The target is glutathione S-transferase Mu 2.

Target sequence: MPMTLGYWNIRGLAHSIRLLLEYTDSSYEEKKYTMGDAPDYDRSQWLNEKFKLGLDFPNLPYLIDGTHKITQSNAILRYIARKHNLCGESEKEQIREDILENQFMDSRMQLAKLCYDPDFEKLKPEYLQALPEMLKLYSQFLGKQPWFLGDKITFVDFIAYDVLERNQVFEPSCLDAFPNLKDFISRFEGLEKISAYMKSSRFLPRPVFTKMAVWGNK

Starting nanobody sequence, numbered sequentially rather than by an antibody scheme: EVQLVESGGGVVQPGRSLRLSCAASGFSFSFYFMSWVRQAPGKGLEWIGDINFLGATTYNPSLKSLVTISRDDSTNTLYLQMNSLRAEDTAIYYCAKDDPVTMKVFDLWGKGTLVTVSS

Here is the predicted structure of the unmutated complex.
């Protein structure tokens, strides 16, 4: 009875979910949808199934676990995390958890909007100029703690890893001024289950975005 | 405010053709994929096809020979041409705006137009 994760055959919103599934030794299989090449960008593999899966709000990614049919990448992450005691416990931790979940989504969307924009080259300098302040706030929020909520890893760290690491892929020097964020990346990648997954043929770090993006489509 | 308004539905005899329209307002129509979706009585939603911002179309394979999707960006109008209509094509037909670029969770579509294929 493995869970089914459905998404495009890309990193996208599924990277943190795949990392969490592997970290927790969850039994899962993937339904990977492939988008066609330009100029058609054929989406029919997904669109032919979109309304047939019994999803309340049909979209990608989705997770099907028996009778539970879940959309929203953050809802999927919380679902997995609850099963494995990877959520904030105290009110203070839960407030931090909620803040970071939403803040990292904003950051994720800022990069995505740039990378899909036809004016990418014109807009890239403005993104890069703003990036250090965004990273500074995450660096301050992490402080001297090993994980974003404290001494215990939670699902937010999987979101944080994905968002921070994809910005490092985008601009390799961006974390040079933030040693604790670099240490966080290394700590996360050093986790036994994560390291093993990253060496496996299942690991899908690229493409970051779909074929329609200007950057990250390969 | 973003609106999608379908029209052109009605009662039609089997074997005839019908053209549906979808008037779009409140967004930059030319930048988006637009889709047609239908729901037959007592059935789930079925994707018919889409047309992208370059004018390229992709269709549900089971409907490809029966339908043609076009768009007129100058009038912000999406069209669905249906030919050789059958009783099983009786459904409410919706147009929908997709935004694969921004990865938004949102589906926006109209209230639909009813097509009844009846002898």
């Amino acid at each position: 009875m493995p869970m089914t994760l459905g998404y495009w055959n890309i990193r996208g919103l599924a990277h943190s979910i795949r990392l969490l599934l592997e970290y927790t030794d969850s039994s899962y299989e993937e339904k990977k949808y492939t988008m066609g090449d330009a100029p058609d960008y054929d989406r029919s593999q997904w669109l032919n199934e979109k309304f047939k899966l019994g999803l309340d709000f049909p979209n990608l990614p989705y997770l099907i676990d028996g009778t539970h049919k879940i959309t929203q990448s953050n809802a999927i992450l919380r679902y997995i995390a609850r099963k494995h005691n990877l959520c904030g416990e105290s009110e203070k931790e839960q407030i931090r958890e909620d803040i970071l979940e939403n803040q990292f989504m904003d950051s994720r969307m800022q990069l995505a909007k740039l990378c899909y924009d036809p004016d990418f080259e014109k807009l890239k300098p403005e993104y890069l100029q703003a990036l250090p302040e965004m990273l500074k706030l995450y660096s301050q929020f992490l402080g001297k703690q090993p994980w974003f909520l404290g001494d215990k890893i939670t699902f937010v760290d999987f979101i944080a890893y994905d968002v921070l690491e994809r910005n490092q892929v985008f601009e390799p020097s961006c974390l040079d001024a933030f040693p604790n964020l670099k240490d966080f990346i290394s700590r996360f990648e050093g986790l036994e289950k994560i390291s093993a997954y990253m060496k496996s043929s299942r690991f899908l770090p690229r493409p970051v975005f779909t074929k329609m993006a200007v950057w990250g489509n390969k | 405010e973003v609106q999608l308004v379908e029209s052109g539905g009605g009662v039609v005899q089997p074997g005839r053709s019908l053209r549906l329209s979808c008037a779009a307002s409140g967004f930059s129509f030319s930048f988006y994929f637009m889709s047609w979706v239908r729901q037959a009585p007592g059935k789930g939603l079925e994707w018919i096809g889409d047309i992208n911002f370059l004018g390229a179309t992709t269709y549900n394979p089971s409907l490809k020979s029966l339908v043609t999707i076009s768009r007129d960006d100058s009038t912000n109008t999406l069209y669905l041409q249906m030919n050789s209509l059958r009783a099983e094509d009786t459904a409410i037909y919706y147009c929908a705006k997709d935004d694969p670029v921004t990865m938004k969770v949102f589906d926006l579509w109209g209230k639909g137009t009813l097509v009844t294929v009846s002898s």

All structures and binding effects here are computed, not measured, and may be mistaken.

D50Y is predicted to be strongly unfavorable for binding. In the starting design, Asp50 of the binder's CDR2 forms a salt bridge with target Arg43. Tyrosine removes the negative charge and adds a large ring, and either change could upset that pairing, but the variant yields no reliable bound structure to inspect. The starting design remains the incumbent.

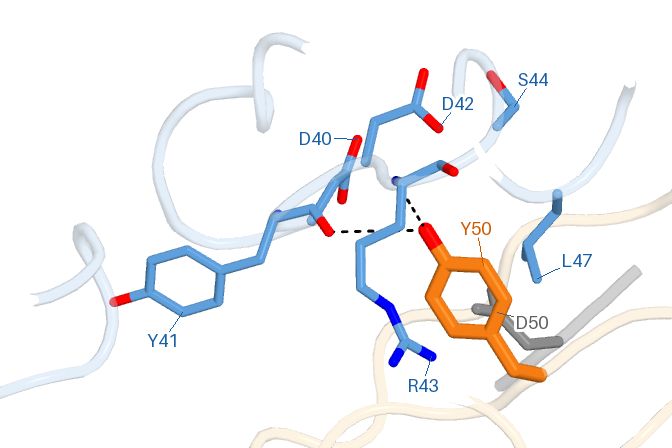
D50Y near target Asp42, Arg43 and Ser44, with the old side chain in gray, the new one in orange and target residues in blue. Dashes in these pictures mark polar contacts in a single prediction; only those that persist from model to model count as bonds in the text.

T58V makes the nanobody bind better in the model, and this variant becomes the incumbent. The CDR2 residue rests against target Asp42 both before and after its hydroxyl gives way to a methyl group. Elsewhere, binder Met103 gains contact with target Trp8, so the benefit may come from a small resettling of the interface.

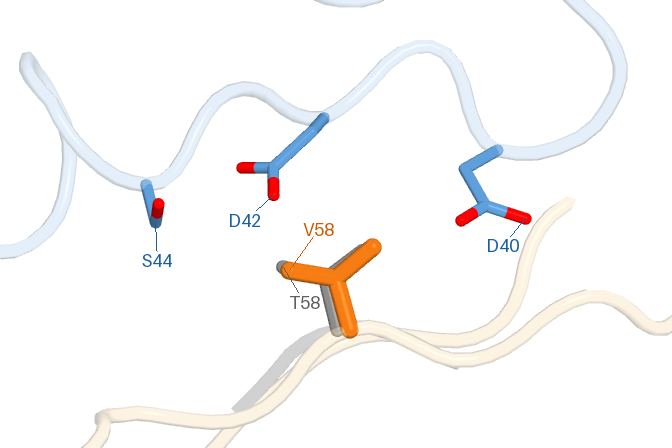
T58V beside target Asp40, Asp42 and Ser44.

In the computational screen, M103E leaves predicted binding about the same. Met103, in the binder's CDR3, lies against target Trp8 and Thr210, whereas glutamate touches and hydrogen-bonds to target Tyr7. Binder Ala56 also loses contact with target Asp40. The gains and losses appear to cancel, and the incumbent stands.

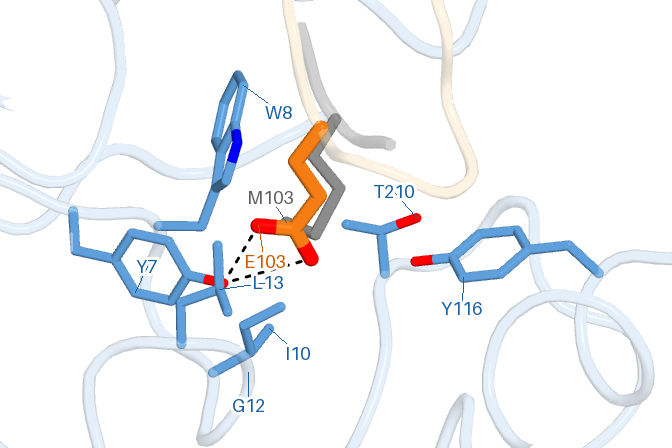
M103E among target Tyr7, Trp8, Tyr116 and Thr210.

F33Y+D50P is expected to be highly detrimental relative to the incumbent and is dropped. Binder Phe33, in CDR1, normally meets target Tyr41, Arg43 and Met212, while binder Asp50 pairs with the same arginine. No dependable complex emerges for the variant. Proline cannot supply the salt bridge, a plausible cause shared with D50Y, but the effects of the two substitutions cannot be separated.

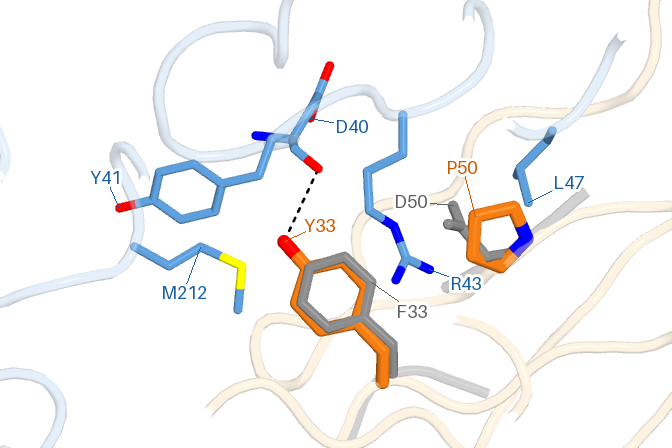
F33Y+D50P with target Tyr41, Arg43 and Met212.

The computed affinity of the M103D variant is on par with that of the incumbent, which is retained. Like glutamate, aspartate exchanges the methionine's contacts with target Trp8 and Thr210 for packing and a hydrogen bond at target Tyr7. An acid of either length apparently finds a polar partner here, without net advantage.

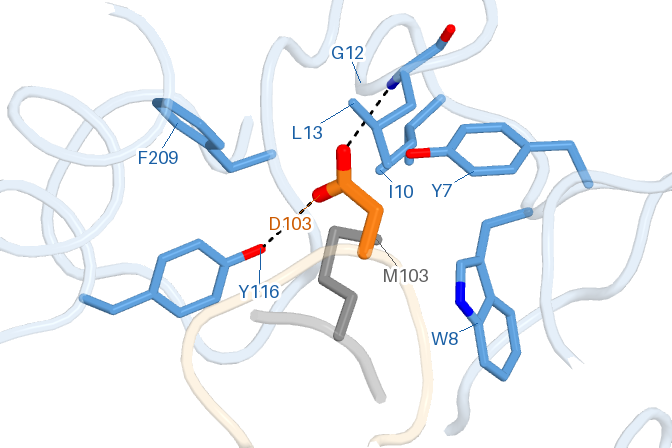
M103D near target Tyr7, Trp8 and Tyr116.

F33L is modelled as very unfavorable for binding and is not kept. Leucine still reaches target Arg43 and Met212 but gives up the contact that binder Phe33 makes with target Tyr41. Hydrophobicity alone thus seems insufficient. A flat aromatic ring reaches farther and can interact with an arginine's charged group in a way that a branched aliphatic chain cannot.

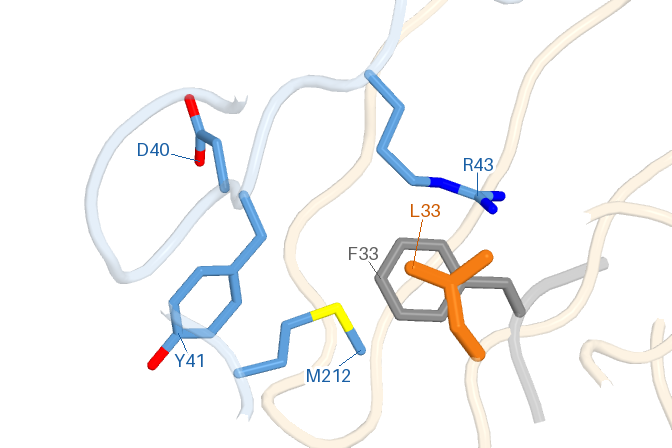
F33L beside target Tyr41, Arg43 and Met212.

V58R+D98Q makes the nanobody a far weaker binder by prediction. In the incumbent, which stays, Val58 touches target Asp42, and Asp98 of CDR3 forms a salt bridge with target Arg43. The variant cannot be placed on the target with confidence. Neutralizing binder Asp98 may be responsible, although the long arginine could also crowd CDR2 despite the acidic target surface nearby.

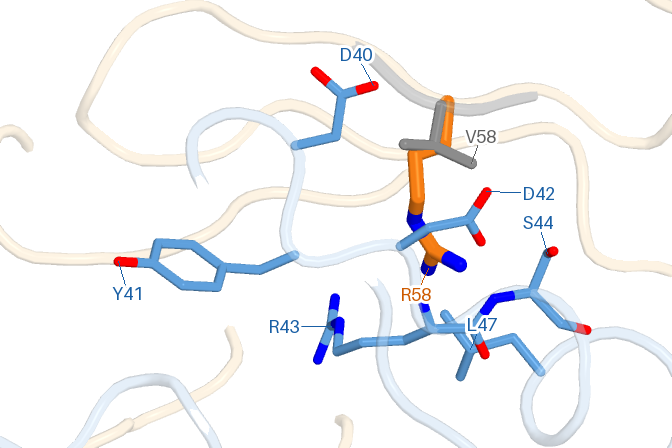
V58R, with the variant laid onto the earlier design's pose, near target Asp40, Asp42 and Arg43.

In the screen, M103L is predicted to leave binding essentially unchanged, so methionine stays. Leucine keeps the contact with target Thr210 and trades target Trp8 for Tyr116. Since acidic and hydrophobic replacements fare alike, binder position 103 seems to face a permissive region that offers alternative partners of similar worth.

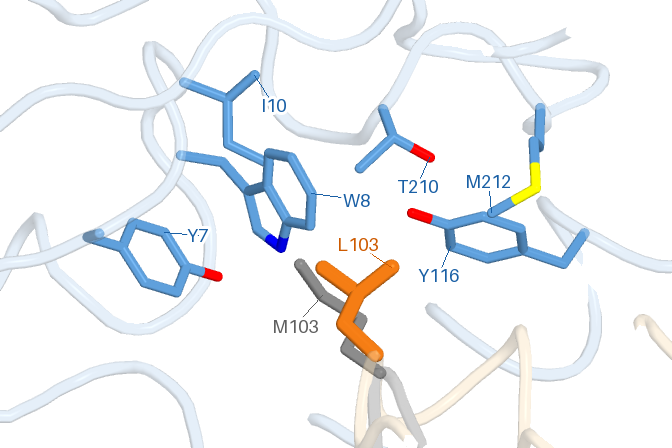
M103L among target Trp8, Tyr116 and Thr210.

V105W is likely, on the model's evidence, to be detrimental relative to the incumbent and is set aside. Val105 of the binder's CDR3 sits against target Leu47 and Lys50, with a backbone hydrogen bond to the lysine. Tryptophan contacts target Lys50 and Phe51 but loses both Leu47 and the hydrogen bond. Its bulk may shift the loop, which would explain how a side-chain substitution costs a main-chain interaction.

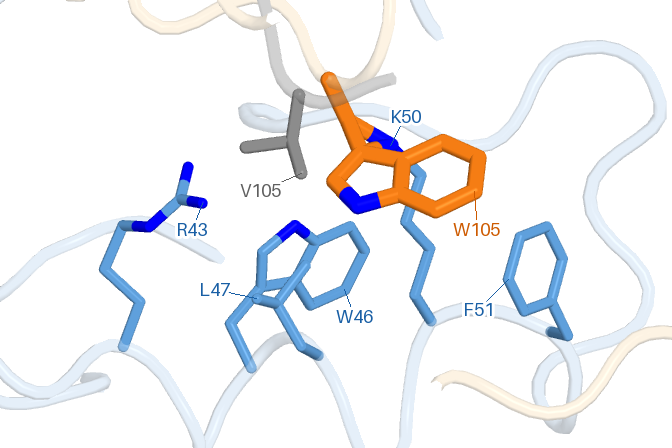
V105W with target Leu47, Lys50 and Phe51.

In silico, the affinity of the D98T variant declines sharply, and the incumbent holds. Threonine only grazes target Arg43, where binder Asp98 makes a salt bridge, and binder Phe106 loses contact with target Leu47. With position 98 altered alone, the result suggests that a neutral hydroxyl is no replacement for the carboxylate.

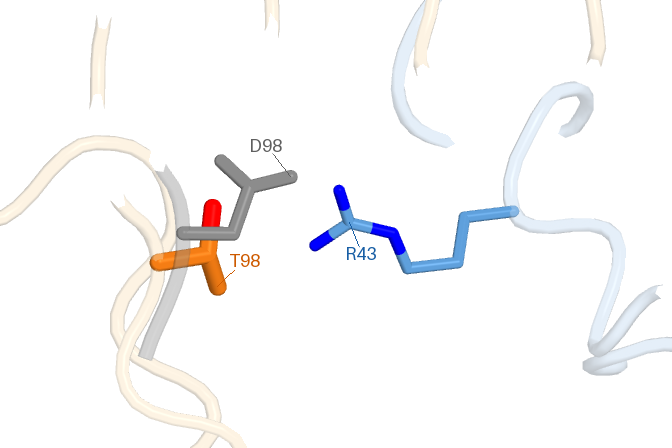
D98T beside target Arg43.

S35Y is predicted to be unfavorable for binding and is not carried forward. Binder Ser35, in CDR1, scarcely reaches target Arg43, whereas tyrosine hydrogen-bonds to target Lys50. Binder Phe106 gains contact with target Phe57, and binder Asp107 gains a salt bridge to Lys50. However, binder Met103 leaves target Trp8, and binder Val105 loses both its packing against target Leu47 and its backbone hydrogen bond to Lys50. The new interactions apparently do not repay the disturbance to CDR3.

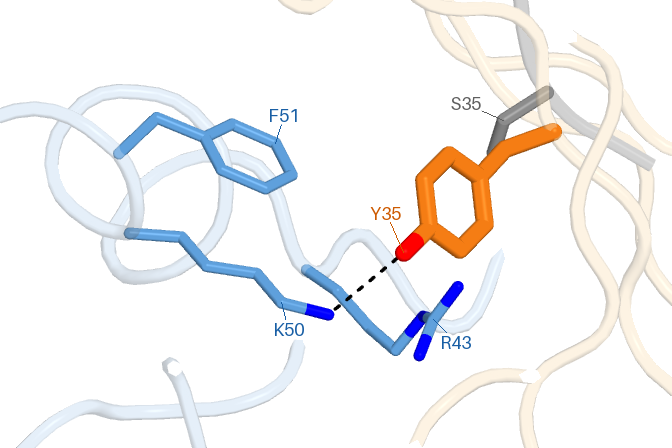
S35Y near target Arg43, Lys50 and Phe51.

N52K+F106M makes the nanobody bind much worse in the model, leaving the incumbent in place. Binder Asn52, in CDR2, ordinarily hydrogen-bonds to the backbone of target Pro39 and Asp40, while binder Phe106, in CDR3, lies against target Leu47, Lys50 and Phe51. The variant has no trustworthy bound arrangement, and this comparison alone cannot apportion the loss between the polar and aromatic sites.

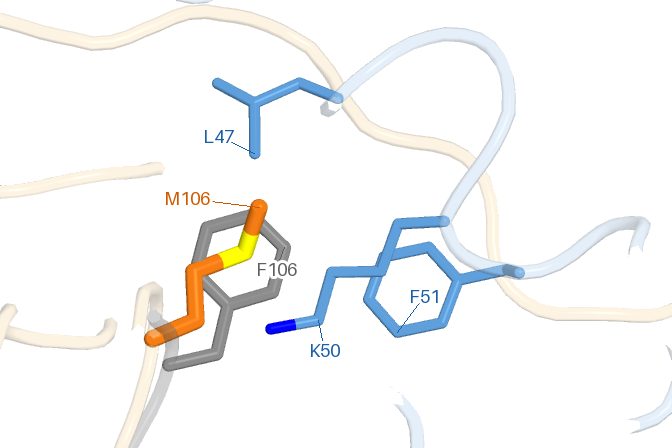
F106M with target Leu47, Lys50 and Phe51.

Screened alone, N52K is predicted to weaken binding greatly and is also discarded. Again no convincing complex forms, so the lysine suffices for a loss like that of the double variant, and the effect of F106M remains unknown. Asparagine's short amide probably meets the backbone of target Pro39 and Asp40 with a geometry that a long, flexible lysine cannot reproduce.

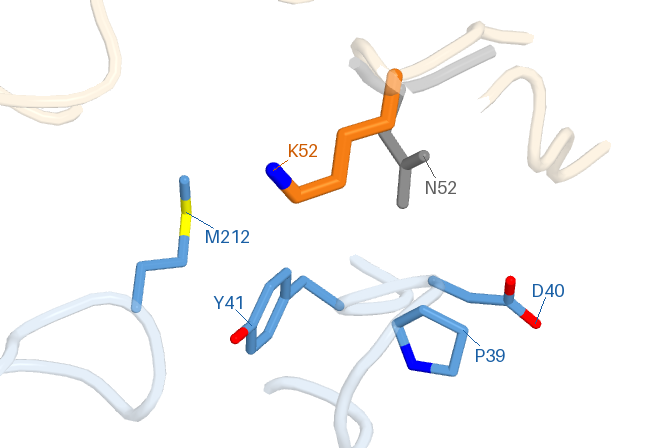
N52K beside target Pro39, Asp40 and Tyr41.

F31R is expected to be beneficial for binding, and it joins T58V in the new incumbent. Binder Phe31, in CDR1, has no persistent contact with the target, while arginine just brushes target Asp117 and Pro118. Attraction to the aspartate, or better solvation at the rim of the interface, might contribute, but such light contact does not establish the cause.

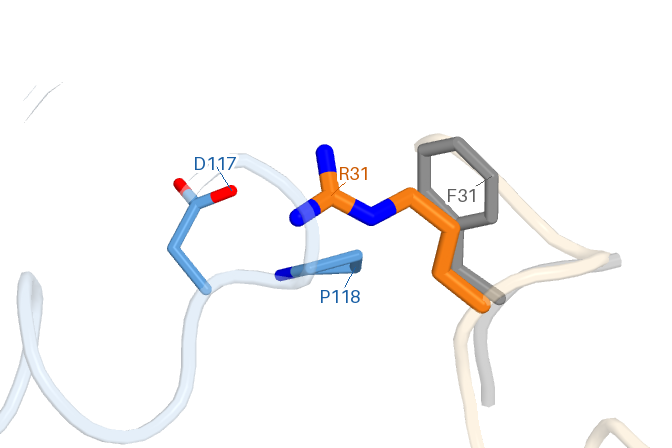
F31R near target Asp117 and Pro118.

The computed affinity of the D98Y variant falls far below that of the incumbent, which keeps its aspartate. Tyrosine lies against target Arg43 without forming a salt bridge, and an added contact between binder Pro100 and target Met212 does not compensate. Every variant that neutralizes position 98 fares much worse, which points to charge as the important property.

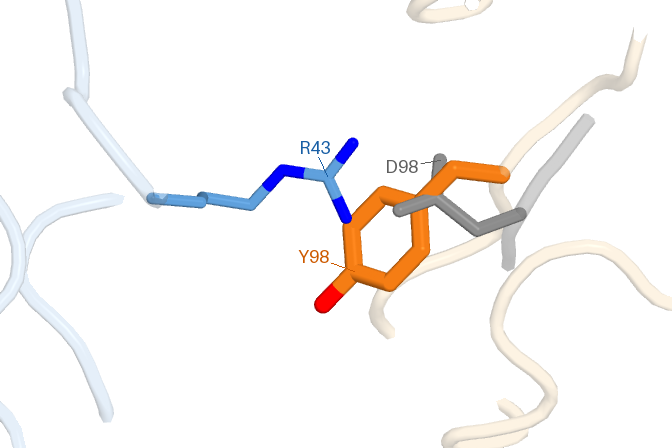
D98Y beside target Arg43.

L54S+A56R is modelled as unfavorable for binding and is not adopted. Within the binder's CDR2, Arg56 preserves the alanine's contact with target Asp40, adds a salt bridge to it and reaches target Pro39. Ser54, however, retains little of the leucine's packing against that proline. Lost nonpolar contact may outweigh an ion pair that must compete with water, although neither substitution is tested alone.

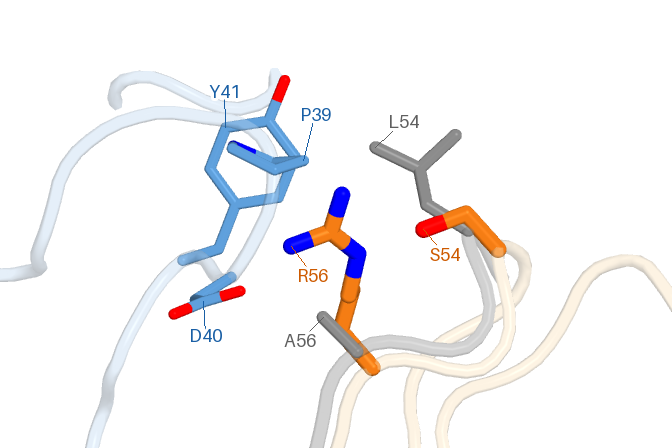
L54S+A56R with target Pro39, Asp40 and Tyr41.

F29I+P100I makes the nanobody bind better by prediction, and both substitutions enter the incumbent. Binder position 29, in CDR1, makes no lasting target contact with either side chain. In CDR3, Pro100 only skims target Tyr116 and Met212, whereas isoleucine settles against the methionine. The binder's CDR2 also gains contacts: Phe53 with target Met212, Leu54 with target Tyr41, and Val58 with target Asp40. Closer hydrophobic packing around Met212 is a reasonable explanation, but an indirect contribution from F29I cannot be excluded.

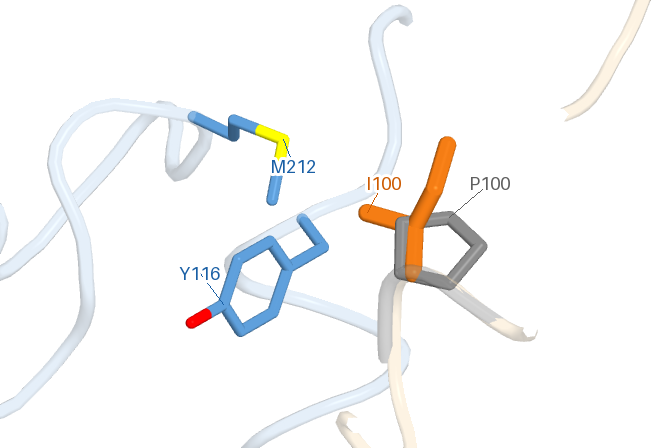
P100I near target Tyr116 and Met212.

The best design overall carries F29I+F31R+T58V+P100I. It is predicted to bind far better than the starting nanobody, and its interface is modelled with confidence.

Final sequence: EVQLVESGGGVVQPGRSLRLSCAASGFSISRYFMSWVRQAPGKGLEWIGDINFLGATVYNPSLKSLVTISRDDSTNTLYLQMNSLRAEDTAIYYCAKDDIVTMKVFDLWGKGTLVTVSS

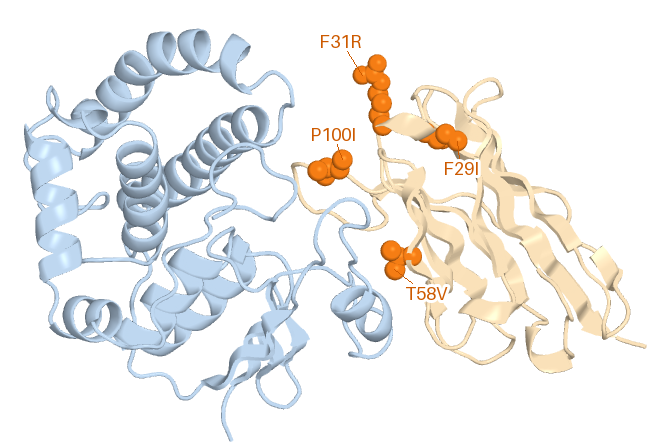
The final complex, with the target in pale blue, the binder in pale orange and the side chains that differ from the start as orange spheres.

Against this target, the predictions favor a binder that surrounds target Arg43 with carboxylates at positions 50 and 98 and an aromatic ring at 33, while binder Asn52 hydrogen-bonds to the backbone of target Pro39 and Asp40. Around this center they favor nonpolar packing. In the best design, binder Phe53 and Ile100 meet target Met212, and binder Leu54, Ala56 and Val58 line the target loop from Pro39 to Asp42. Binder Val105 and Phe106, with framework Leu45, Trp47 and Trp109, cover the target patch around Leu47, Lys50 and Phe51, although those framework positions are untested. Arginine is preferred to phenylalanine at binder position 31, and position 103 accepts methionine, leucine or either acid.

The predictions argue against neutralizing either acidic partner of target Arg43, replacing binder Phe33 with leucine or Asn52 with lysine, and placing large aromatic side chains at binder positions 35 or 105. They also suggest that a new hydrogen bond or salt bridge is no assurance of improvement when it comes at the expense of existing contacts.